Nanobody design against a sea anemone UspA domain protein

The nanobody covers a surface of helices, strands and loops on its target, a UspA domain-containing protein from Actiniaria. All structures and binding effects here are computed, not measured, and may be mistaken.

Target sequence: MASEEPKKVRRILLPIDSSKHSEDAFEWYVNNMHHEEDELILVHVLDSAAIQTRVSSHGLVDDEFKNEMNKGLKEVKALEEKYKTKAETASLKAKIEVRGGKPGETICQCSKDEHCDLILMGSRGLGSIRRTILGSVSDYVLHHAHVPTIIIPKK

Starting nanobody: QVQLVESGGGVVQPGRSLRLSCAASGSISNIRKMGWYRQAPGKQRELVASIFIPDGVTNYADSVKGRFTISRDNSKNTMYLQMNSLKPEDTAVYYCYANPLEPISPRVWIAEEYWGQGTQVTVSS

In silico complex, binder last:
Amino acid sequence: MASEEPKKVRRILLPIDSSKHSEDAFEWYVNNMHHEEDELILVHVLDSAAIQTRVSSHGLVDDEFKNEMNKGLKEVKALEEKYKTKAETASLKAKIEVRGGKPGETICQCSKDEHCDLILMGSRGLGSIRRTILGSVSDYVLHHAHVPTIIIPKK
Amino acid sequence: QVQLVESGGGVVQPGRSLRLSCAASGSISNIRKMGWYRQAPGKQRELVASIFIPDGVTNYADSVKGRFTISRDNSKNTMYLQMNSLKPEDTAVYYCYANPLEPISPRVWIAEEYWGQGTQVTVSS
């Protein structure tokens, strides 16, 4: 594959969750970076460590555990619909990926799997005063991703 | 750090023209979007015009479309707003805005947002 003919498609990974940071990063992309040839990968990570701990603590599944799992599934579906609507409203080429695992590791792996050119993610509470303080997921991605990463500070 | 300095404001009669300049300096290597906002007394700050640096696509508020033109020079350090057919309702402080990506390591950037101090435009008889 010495000569590939690129379609000038940038593949951009944007982690999402229900937080304002996720929304701010998405809006920043739409307003300040979007190009019509872009393909946006919206990844949501289900932290499987929390689920595995609960199963281990309770043994087999009981009604309380089933209720919590159903609530979590509803929350994921609501998140997917929210971002599907946001992407459609902004006329974006986007797909939503839901993956299980540790968030930072999973984001980095998703970027490799999807052949992303760029990771775009929010940070928490960092304004101009405390630029060196990142959330743990952002800090992990900063140090482990093999593609360029843009951090969107909360305003 | 990015510094934005507006110039070109002043007092003019209705129907006349002004050209605003916004000079950007500092860590400017990766500005994605620049633009102009304005704020009239007692009103909220509003977008006037913007330019997306990678492809040059411009956007204008309906109230100025056809009268104002945003542009930048080939050096990409200075942005202009040509304001023709000025009206009293264009009276405002005009602010330059830029969103650079500032590097913090070889593969990591922080998205920043900078504003100038503003330049006064007054359109009156």
């Amino acid at each position: 594959m010495a000569s590939e003919e690129p379609k000038k498609v940038r593949r951009i990974l944007l982690p999402i969750d229900s937080s304002k940071h996720s929304e701010d990063a998405f809006e920043w992309y739409v307003n300040n970076m979007h190009h019509e040839e872009d393909e946006l990968i919206l990844v949501h990570v289900l932290d499987s460590a929390a689920i595995q701990t609960r199963v281990s603590s309770h043994g087999l599944v009981d009604d309380e555990f089933k209720n919590e799992m159903n609530k979590g599934l509803k929350e994921v579906k609501a998140l997917e619909e929210k971002y599907k609507t946001k992407a459609e409203t902004a006329s974006l080429k986007a797909k939503i990926e839901v993956r299980g695992g540790k968030p930072g590791e999973t984001i980095c792996q998703c970027s490799k799997d999807e052949h992303c050119d760029l990771i775009l993610m929010g940070s928490r509470g960092l304004g101009s005063i405390r630029r060196t303080i990142l959330g743990s997921v952002s800090d992990y991605v900063l140090h482990h991703a093999h593609v360029p990463t843009i951090i969107i500070p909360k305003k | 750090q990015v510094q934005l300095v507006e110039s070109g404001g002043g007092v003019v009669q209705p129907g006349r023209s002004l050209r605003l300049s916004c000079a950007a300096s500092g860590s400017i290597s990766n500005i994605r979007k620049m633009g102009w906002y304005r704020q009239a007394p007692g009103k909220q700050r509003e977008l006037v015009a913007s330019i997306f640096i990678p492809d040059g696509v411009t956007n204008y508020a309906d109230s100025v479309k056809g009268r104002f033109t945003i542009s930048r020079d080939n050096s990409k350090n200075t942005m202009y707003l040509q304001m023709n057919s000025l009206k009293p309702e264009d009276t405002a402080v005009y602010y330059c805005y830029a969103n650079p990506l500032e590097p913090i390591s070889p593969r990591v950037w922080i998205a920043e947002e900078y504003w100038g101090q503003g330049t006064q435009v007054t359109v009156s008889s």

Numbering is sequential along each chain, not by an antibody scheme. Swapped residues are the nanobody's, and the residues they touch are the target's. Each candidate is built on and compared with the baseline, the best design so far.

1. The first candidate has serine in place of Asn99, proline in place of Leu101, isoleucine in place of Val108 and threonine in place of Ile110, all in CDR3. The originals touch Asn32, Trp28 and Ile150, Leu142, and Pro153, respectively. The predicted effect is strongly negative, and no reliable pose emerges. Lost hydrophobic packing may contribute.

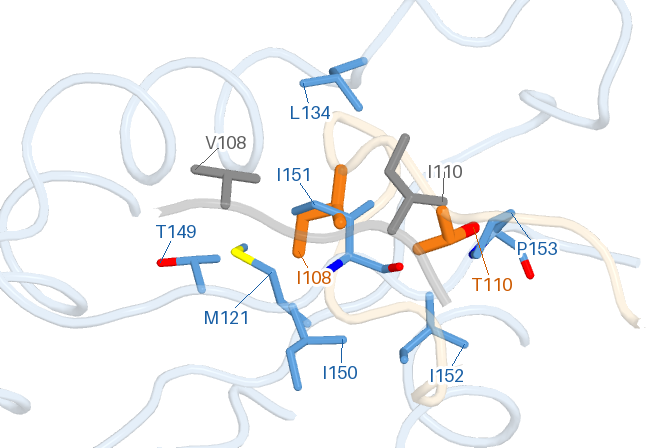
Isoleucine 108 and threonine 110 on the earlier pose near target Ile151 and Pro153, with old side chains gray, new ones orange and target residues blue. In every panel, a dashed line is a polar contact in that particular model; the text goes by what most predictions agree on, which may be fewer bonds.

2. Methionine goes in place of Lys33, serine in place of Asp55, aspartate in place of Ala111 and serine in place of Tyr114. Lys33 hydrogen-bonds to Asn31's backbone, Asp55 grazes His35, Ala111 rests against Trp28 and Ile152, and Tyr114 lacks a stable contact. The set is predicted to impair binding. Its pose is uncertain, but a buried charge at 111 could be costly.

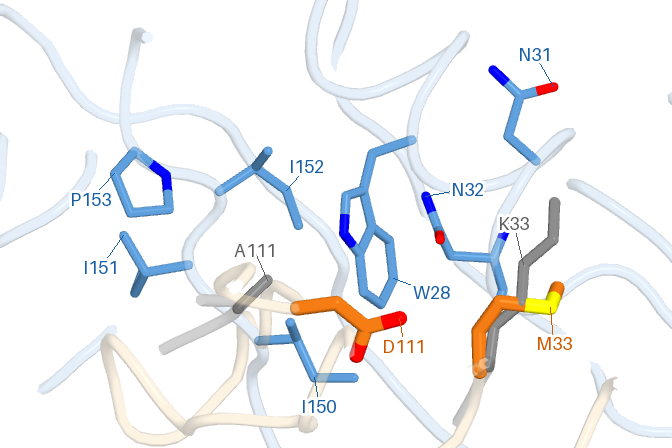
Aspartate 111 and methionine 33 on the earlier pose, near target Trp28, Asn31 and Ile152.

3. Tyrosine is tried alone in place of Ala111, which also pairs its backbone with Ile151. This is predicted to diminish binding sharply. No dependable pose results, and the ring probably cannot fit beside Trp28 and Ile152.

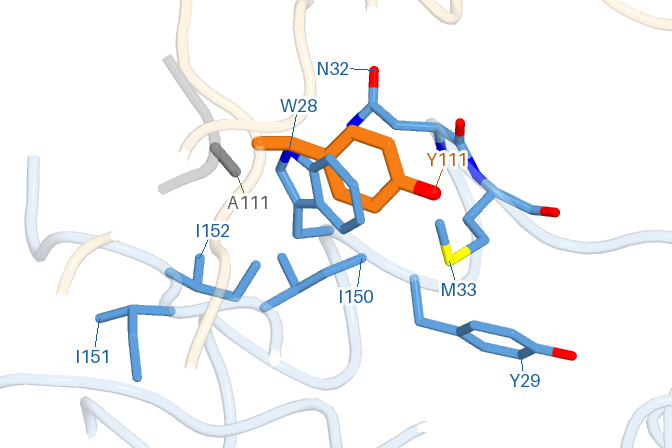
Tyrosine 111 on the earlier pose, near target Trp28 and Ile152.

4. CDR2 takes lysine in place of Phe52, which lies against Asn32 and Met33, and serine in place of the non-contacting Gly56. The pair is predicted to improve binding and becomes the baseline. Lys52 rests on Asn31, Ser56 stays clear, and the nanobody's Asn99 loses its hydrogen bond to Asn32. Lysine may suit this polar edge, though neither swap is tested alone.

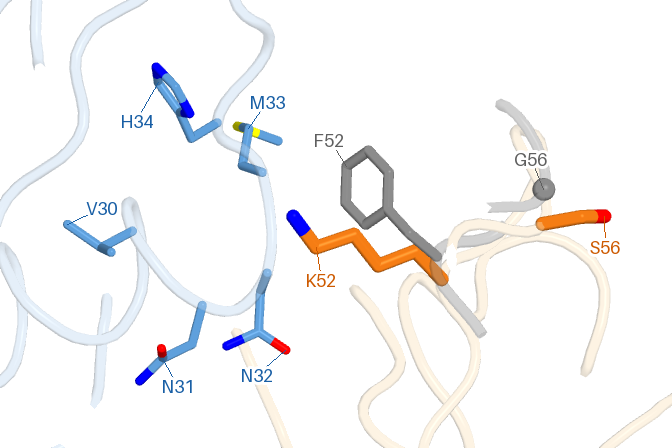
Lysine 52 and serine 56, with target Val30 through His34.

5. Next come arginine in place of both Lys52 and Leu101, and tyrosine in place of both Ile110 and Glu112. Lys52 touches Asn31, Leu101 touches Trp28 and Ile150, Ile110 touches Ile151 and Pro153, and Glu112 is free. The combination is predicted to be very harmful. Its pose is unresolved, but arginine seems ill suited to Leu101's hydrophobic site.

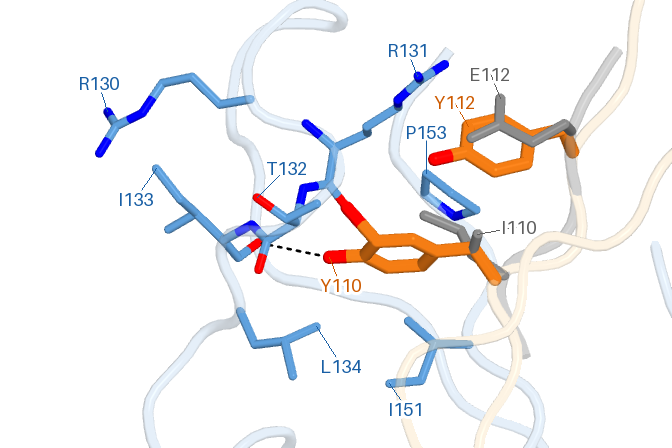
Tyrosines 110 and 112, near target Arg130, Ile151 and Pro153.

6. This candidate has threonine in place of Ile28, glycine in place of Ser56, leucine in place of Arg107 and phenylalanine in place of Trp109. The first two lack stable contacts, Arg107 hydrogen-bonds to His146's backbone, and Trp109 lies on Pro148. The swaps are predicted to be harmless but are not kept. Leu107 meets Val147 and Pro148, while Phe109 loses Pro148. Backbone pairing with Thr149 and Ile151 survives, perhaps explaining the tolerance.

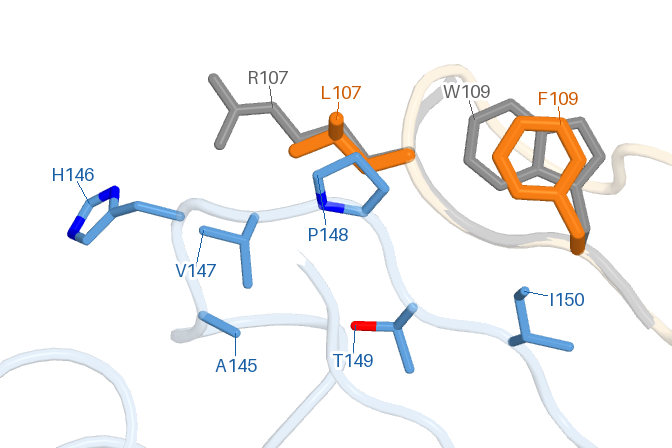
Leucine 107 and phenylalanine 109, along target Ala145 through Ile150.

7. Isoleucine goes in place of Arg32, arginine in place of Pro54, tyrosine in place of Asp55 and aspartate in place of Glu113. Arg32 sits near the like-charged Arg10, and the others have no lasting contact in this baseline. Together they are predicted to boost binding, and all are carried forward. Ile32 packs against Trp28 and Asn32, Arg54 against His35, and Tyr55 against Lys7 and His35. The nanobody's Lys33 and Lys52 gain hydrogen bonds to Asn32 and His34's backbone, respectively. Broader packing may be the reason, although Arg54 again puts a positive charge near Arg10.

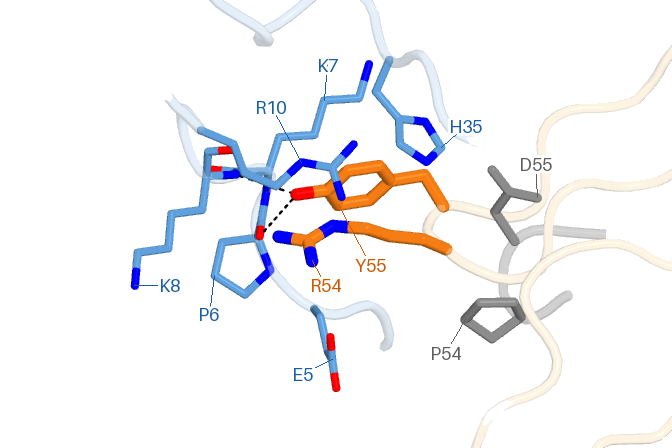
Tyrosine 55 and arginine 54, near target Lys7, Arg10 and His35.

8. Valine is tried in place of Ile110, which touches Ile151 and Pro153. The predicted effect is neutral, and the baseline stands. Valine retains only Pro153, suggesting that the extra methyl group matters little.

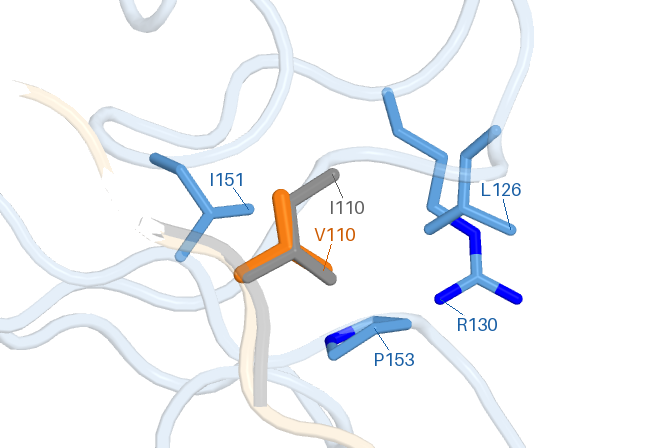
Valine 110, near target Ile151 and Pro153.

9. CDR1 takes lysine in place of Ile32, which packs against the target's Trp28 and Asn32. The swap is predicted to impair binding severely. Lysine only brushes Asn32, and the nanobody's Lys33 loses its hydrogen bond there. A charged side chain appears to be a poor partner for Trp28's ring.

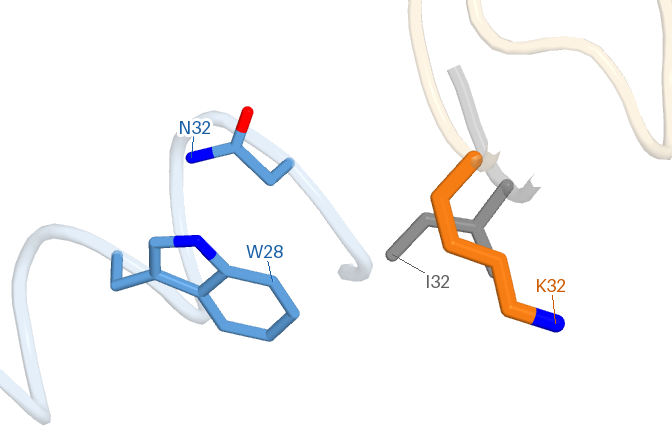
Lysine 32, with target Trp28 and Asn32.

10. Here methionine goes in place of Ile32, tyrosine in place of Lys52, arginine in place of Asn99 and serine in place of Ile110. Ile32 touches Trp28 and Asn32, Lys52 hydrogen-bonds to the Val30 and His34 backbones, Asn99 again bonds to Asn32, and Ile110 touches Ile151 and Pro153. The predicted effect is heavily negative. With no trustworthy pose, the cause cannot be assigned.

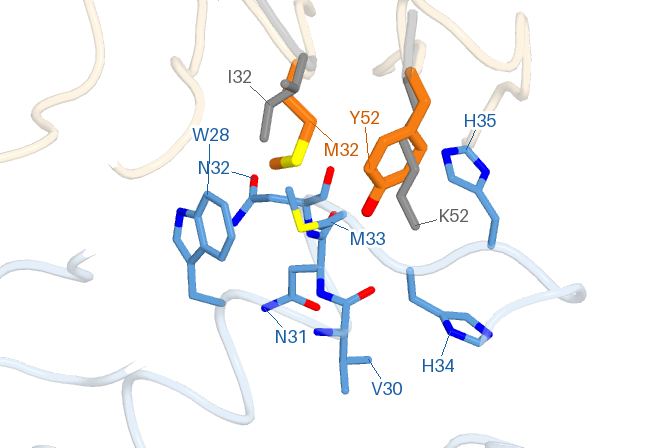
Tyrosine 52 and methionine 32 on the earlier pose, near target Trp28, Asn32 and His34.

11. The swaps are glycine in place of Tyr55, which contacts Lys7 and His35, and phenylalanine in place of Arg107, now hydrogen-bonded to the Leu142 and Ala145 backbones. They are predicted to diminish binding. Gly55 makes no contact, while Phe107 leans on His146 and keeps its backbone bond to Thr149. Either the lost ring or arginine's lost hydrogen bonds could be responsible.

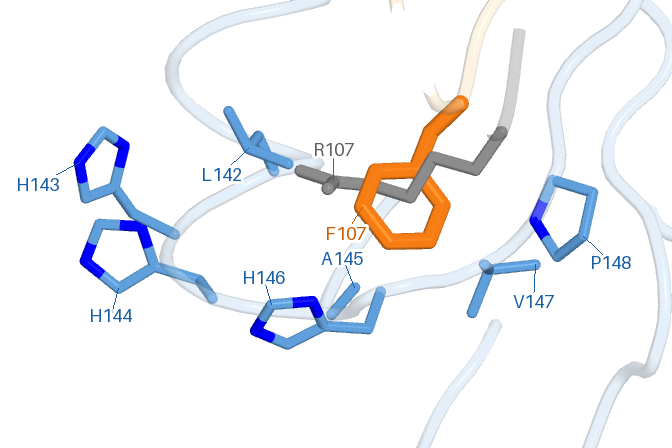
Phenylalanine 107, beside target Leu142 through Pro148.

12. Glycine goes in place of Val108, which rests on Leu142. This is predicted to be harmless, and the baseline is unchanged. Glycine hardly reaches the target, but the nanobody's Ile104 now packs against Leu142 and may compensate.

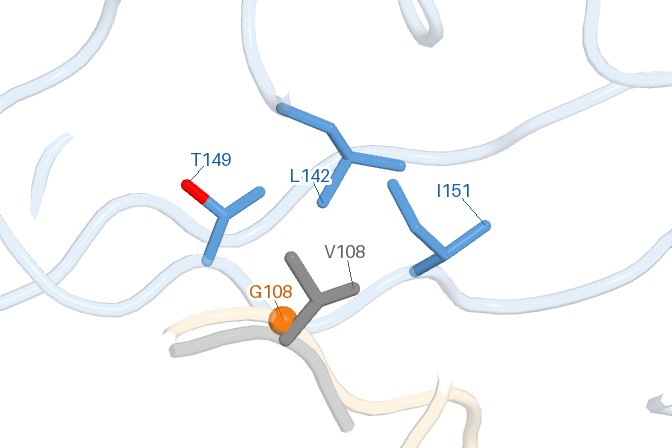
Glycine 108, near target Leu142, Thr149 and Ile151.

13. This candidate has tyrosine in place of Arg54, leucine in place of Tyr55, glycine in place of Arg107 and valine in place of Ile110. The first two touch His35, Arg107 bonds to Leu142, Ala145 and Thr149, and Ile110 touches Ile151 and Pro153. The set is predicted to be very harmful and gives no credible pose. Valine alone is tolerated, so suspicion falls on the other three.

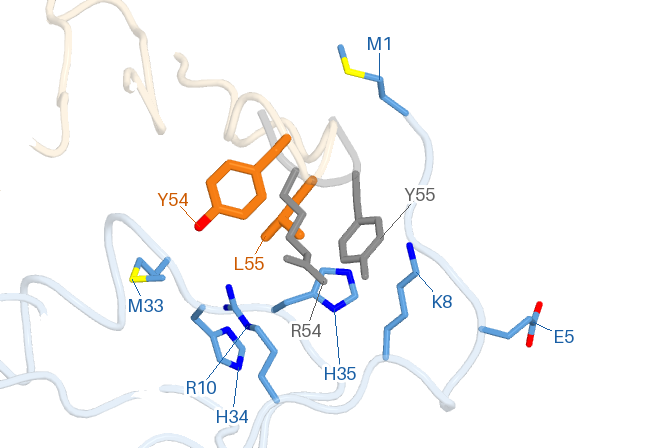
Leucine 55 and tyrosine 54, near target Lys8, Arg10 and His35.

14. Glutamine goes in place of Lys33, histidine in place of Arg54, aspartate in place of Ile104 and asparagine in place of Arg107. Lys33 bonds to Asn31 and Asn32, Arg54 touches His35, Ile104 is free, and Arg107 bonds to Leu142, Ala145 and Thr149. These are predicted to impair binding greatly. The pose is uncertain, but shorter side chains may fall short of their partners.

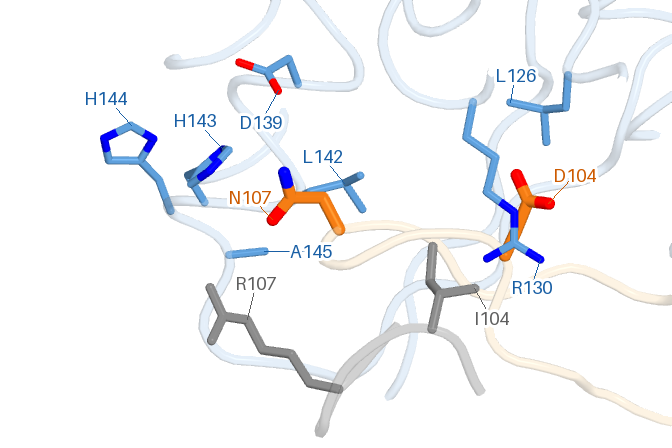
Asparagine 107 and aspartate 104 on the earlier pose, near target Arg130, Asp139 and Leu142.

15. Glycine is tried alone in place of Lys33, which hydrogen-bonds to Asn31's backbone and to Asn32. The predicted effect is strongly negative, with no settled pose. Lysine probably anchors CDR1 to this helix, though added backbone flexibility could also contribute.

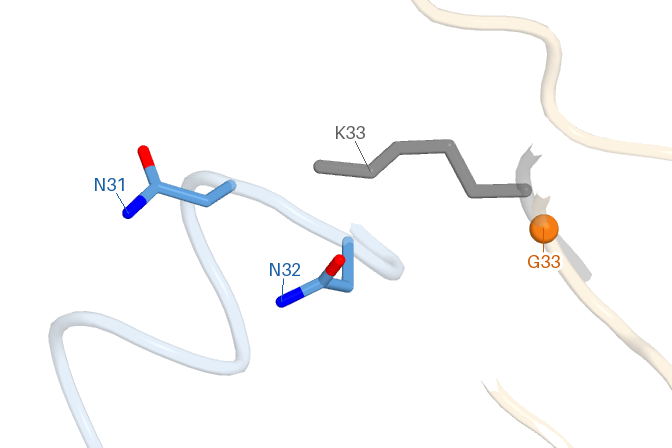
Glycine 33, with target Asn31 and Asn32.

16. Phenylalanine goes in place of Trp109, which lies on Pro148 and pairs with Thr149 and Ile151. The swap is predicted to be helpful and enters the baseline. Phe109 keeps the backbone pairing but loses Pro148, and the nanobody's Arg54 now packs against Arg10. These contacts do not readily explain the gain, which is absent when other swaps accompany it in candidate 6.

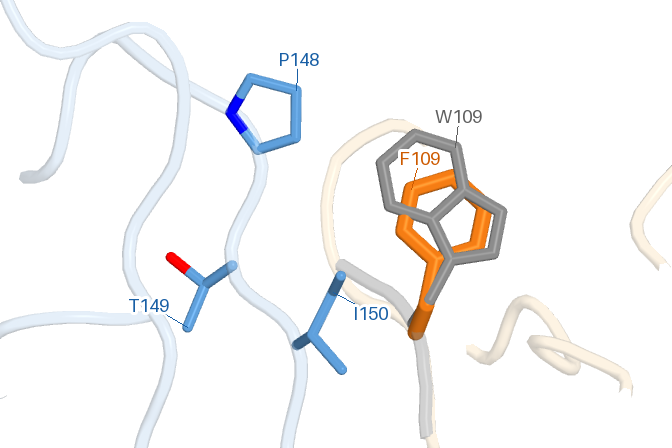
Phenylalanine 109, with target Pro148, Thr149 and Ile150.

17. CDR3 takes glycine in place of Ser105, which has no stable contact. This is predicted to leave binding essentially unchanged and is not kept. Glycine also stays clear of the target, which probably explains the indifference.

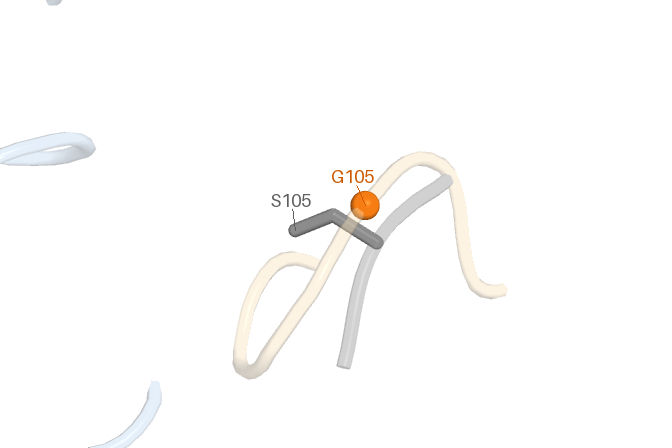
Glycine 105, with no target residue close enough to draw.

18. Threonine goes in place of Ile28, valine in place of Ile32, aspartate in place of Tyr55 and leucine in place of Arg107. Ile28 is free, Ile32 touches Trp28, Asn32 and Met33, Tyr55 touches His35, and Arg107 hydrogen-bonds to Ala145's backbone. The set is predicted to diminish binding. Val32 and Asp55 merely graze Asn32 and His35, respectively, while Leu107 lies along His146 through Pro148. The nanobody's Lys52 and Arg54 stop packing on His35, so a looser CDR1 and CDR2 fit may be the cause.

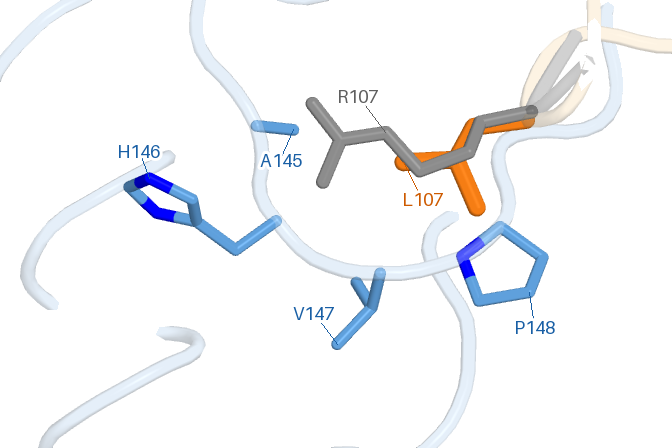
Leucine 107, beside target Ala145 through Pro148.

The best design is candidate 16, which also carries the swaps of candidates 4 and 7. It is predicted to bind far better than the start, with moderate confidence in the modelled interface.

Final nanobody: QVQLVESGGGVVQPGRSLRLSCAASGSISNIIKMGWYRQAPGKQRELVASIKIRYSVTNYADSVKGRFTISRDNSKNTMYLQMNSLKPEDTAVYYCYANPLEPISPRVFIAEDYWGQGTQVTVSS

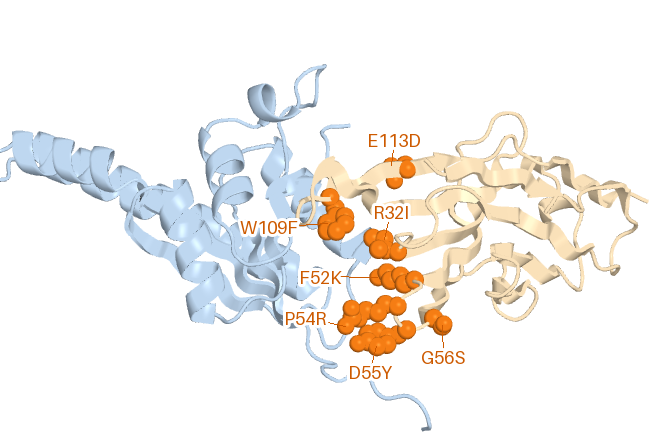
The final complex, with the target pale blue, the nanobody pale orange and side chains that differ from the start as orange spheres.

The predictions favor a CDR3 whose backbone, at 107, 109 and 111, pairs with the target's Thr149 and Ile151. Along it they favor small alanine at 111 and phenylalanine over tryptophan at 109, with isoleucine or valine at 110 and some latitude at 105 and 108. Leu101 covers the target's Trp28 and Ile150, and Asp113 forms a salt bridge with Lys155, though neither is tested alone.

In CDR1, the predictions favor hydrophobic isoleucine at 32 against the target's Trp28, and lysine at 33 to hydrogen-bond with Asn31 and Asn32. In CDR2, Lys52, Arg54 and Tyr55 are favored as a group, with long or aromatic side chains that reach the target's His35. The clearest things to avoid, by these predictions, are lysine at 32, loss of the side chain at 33 and bulk at 111.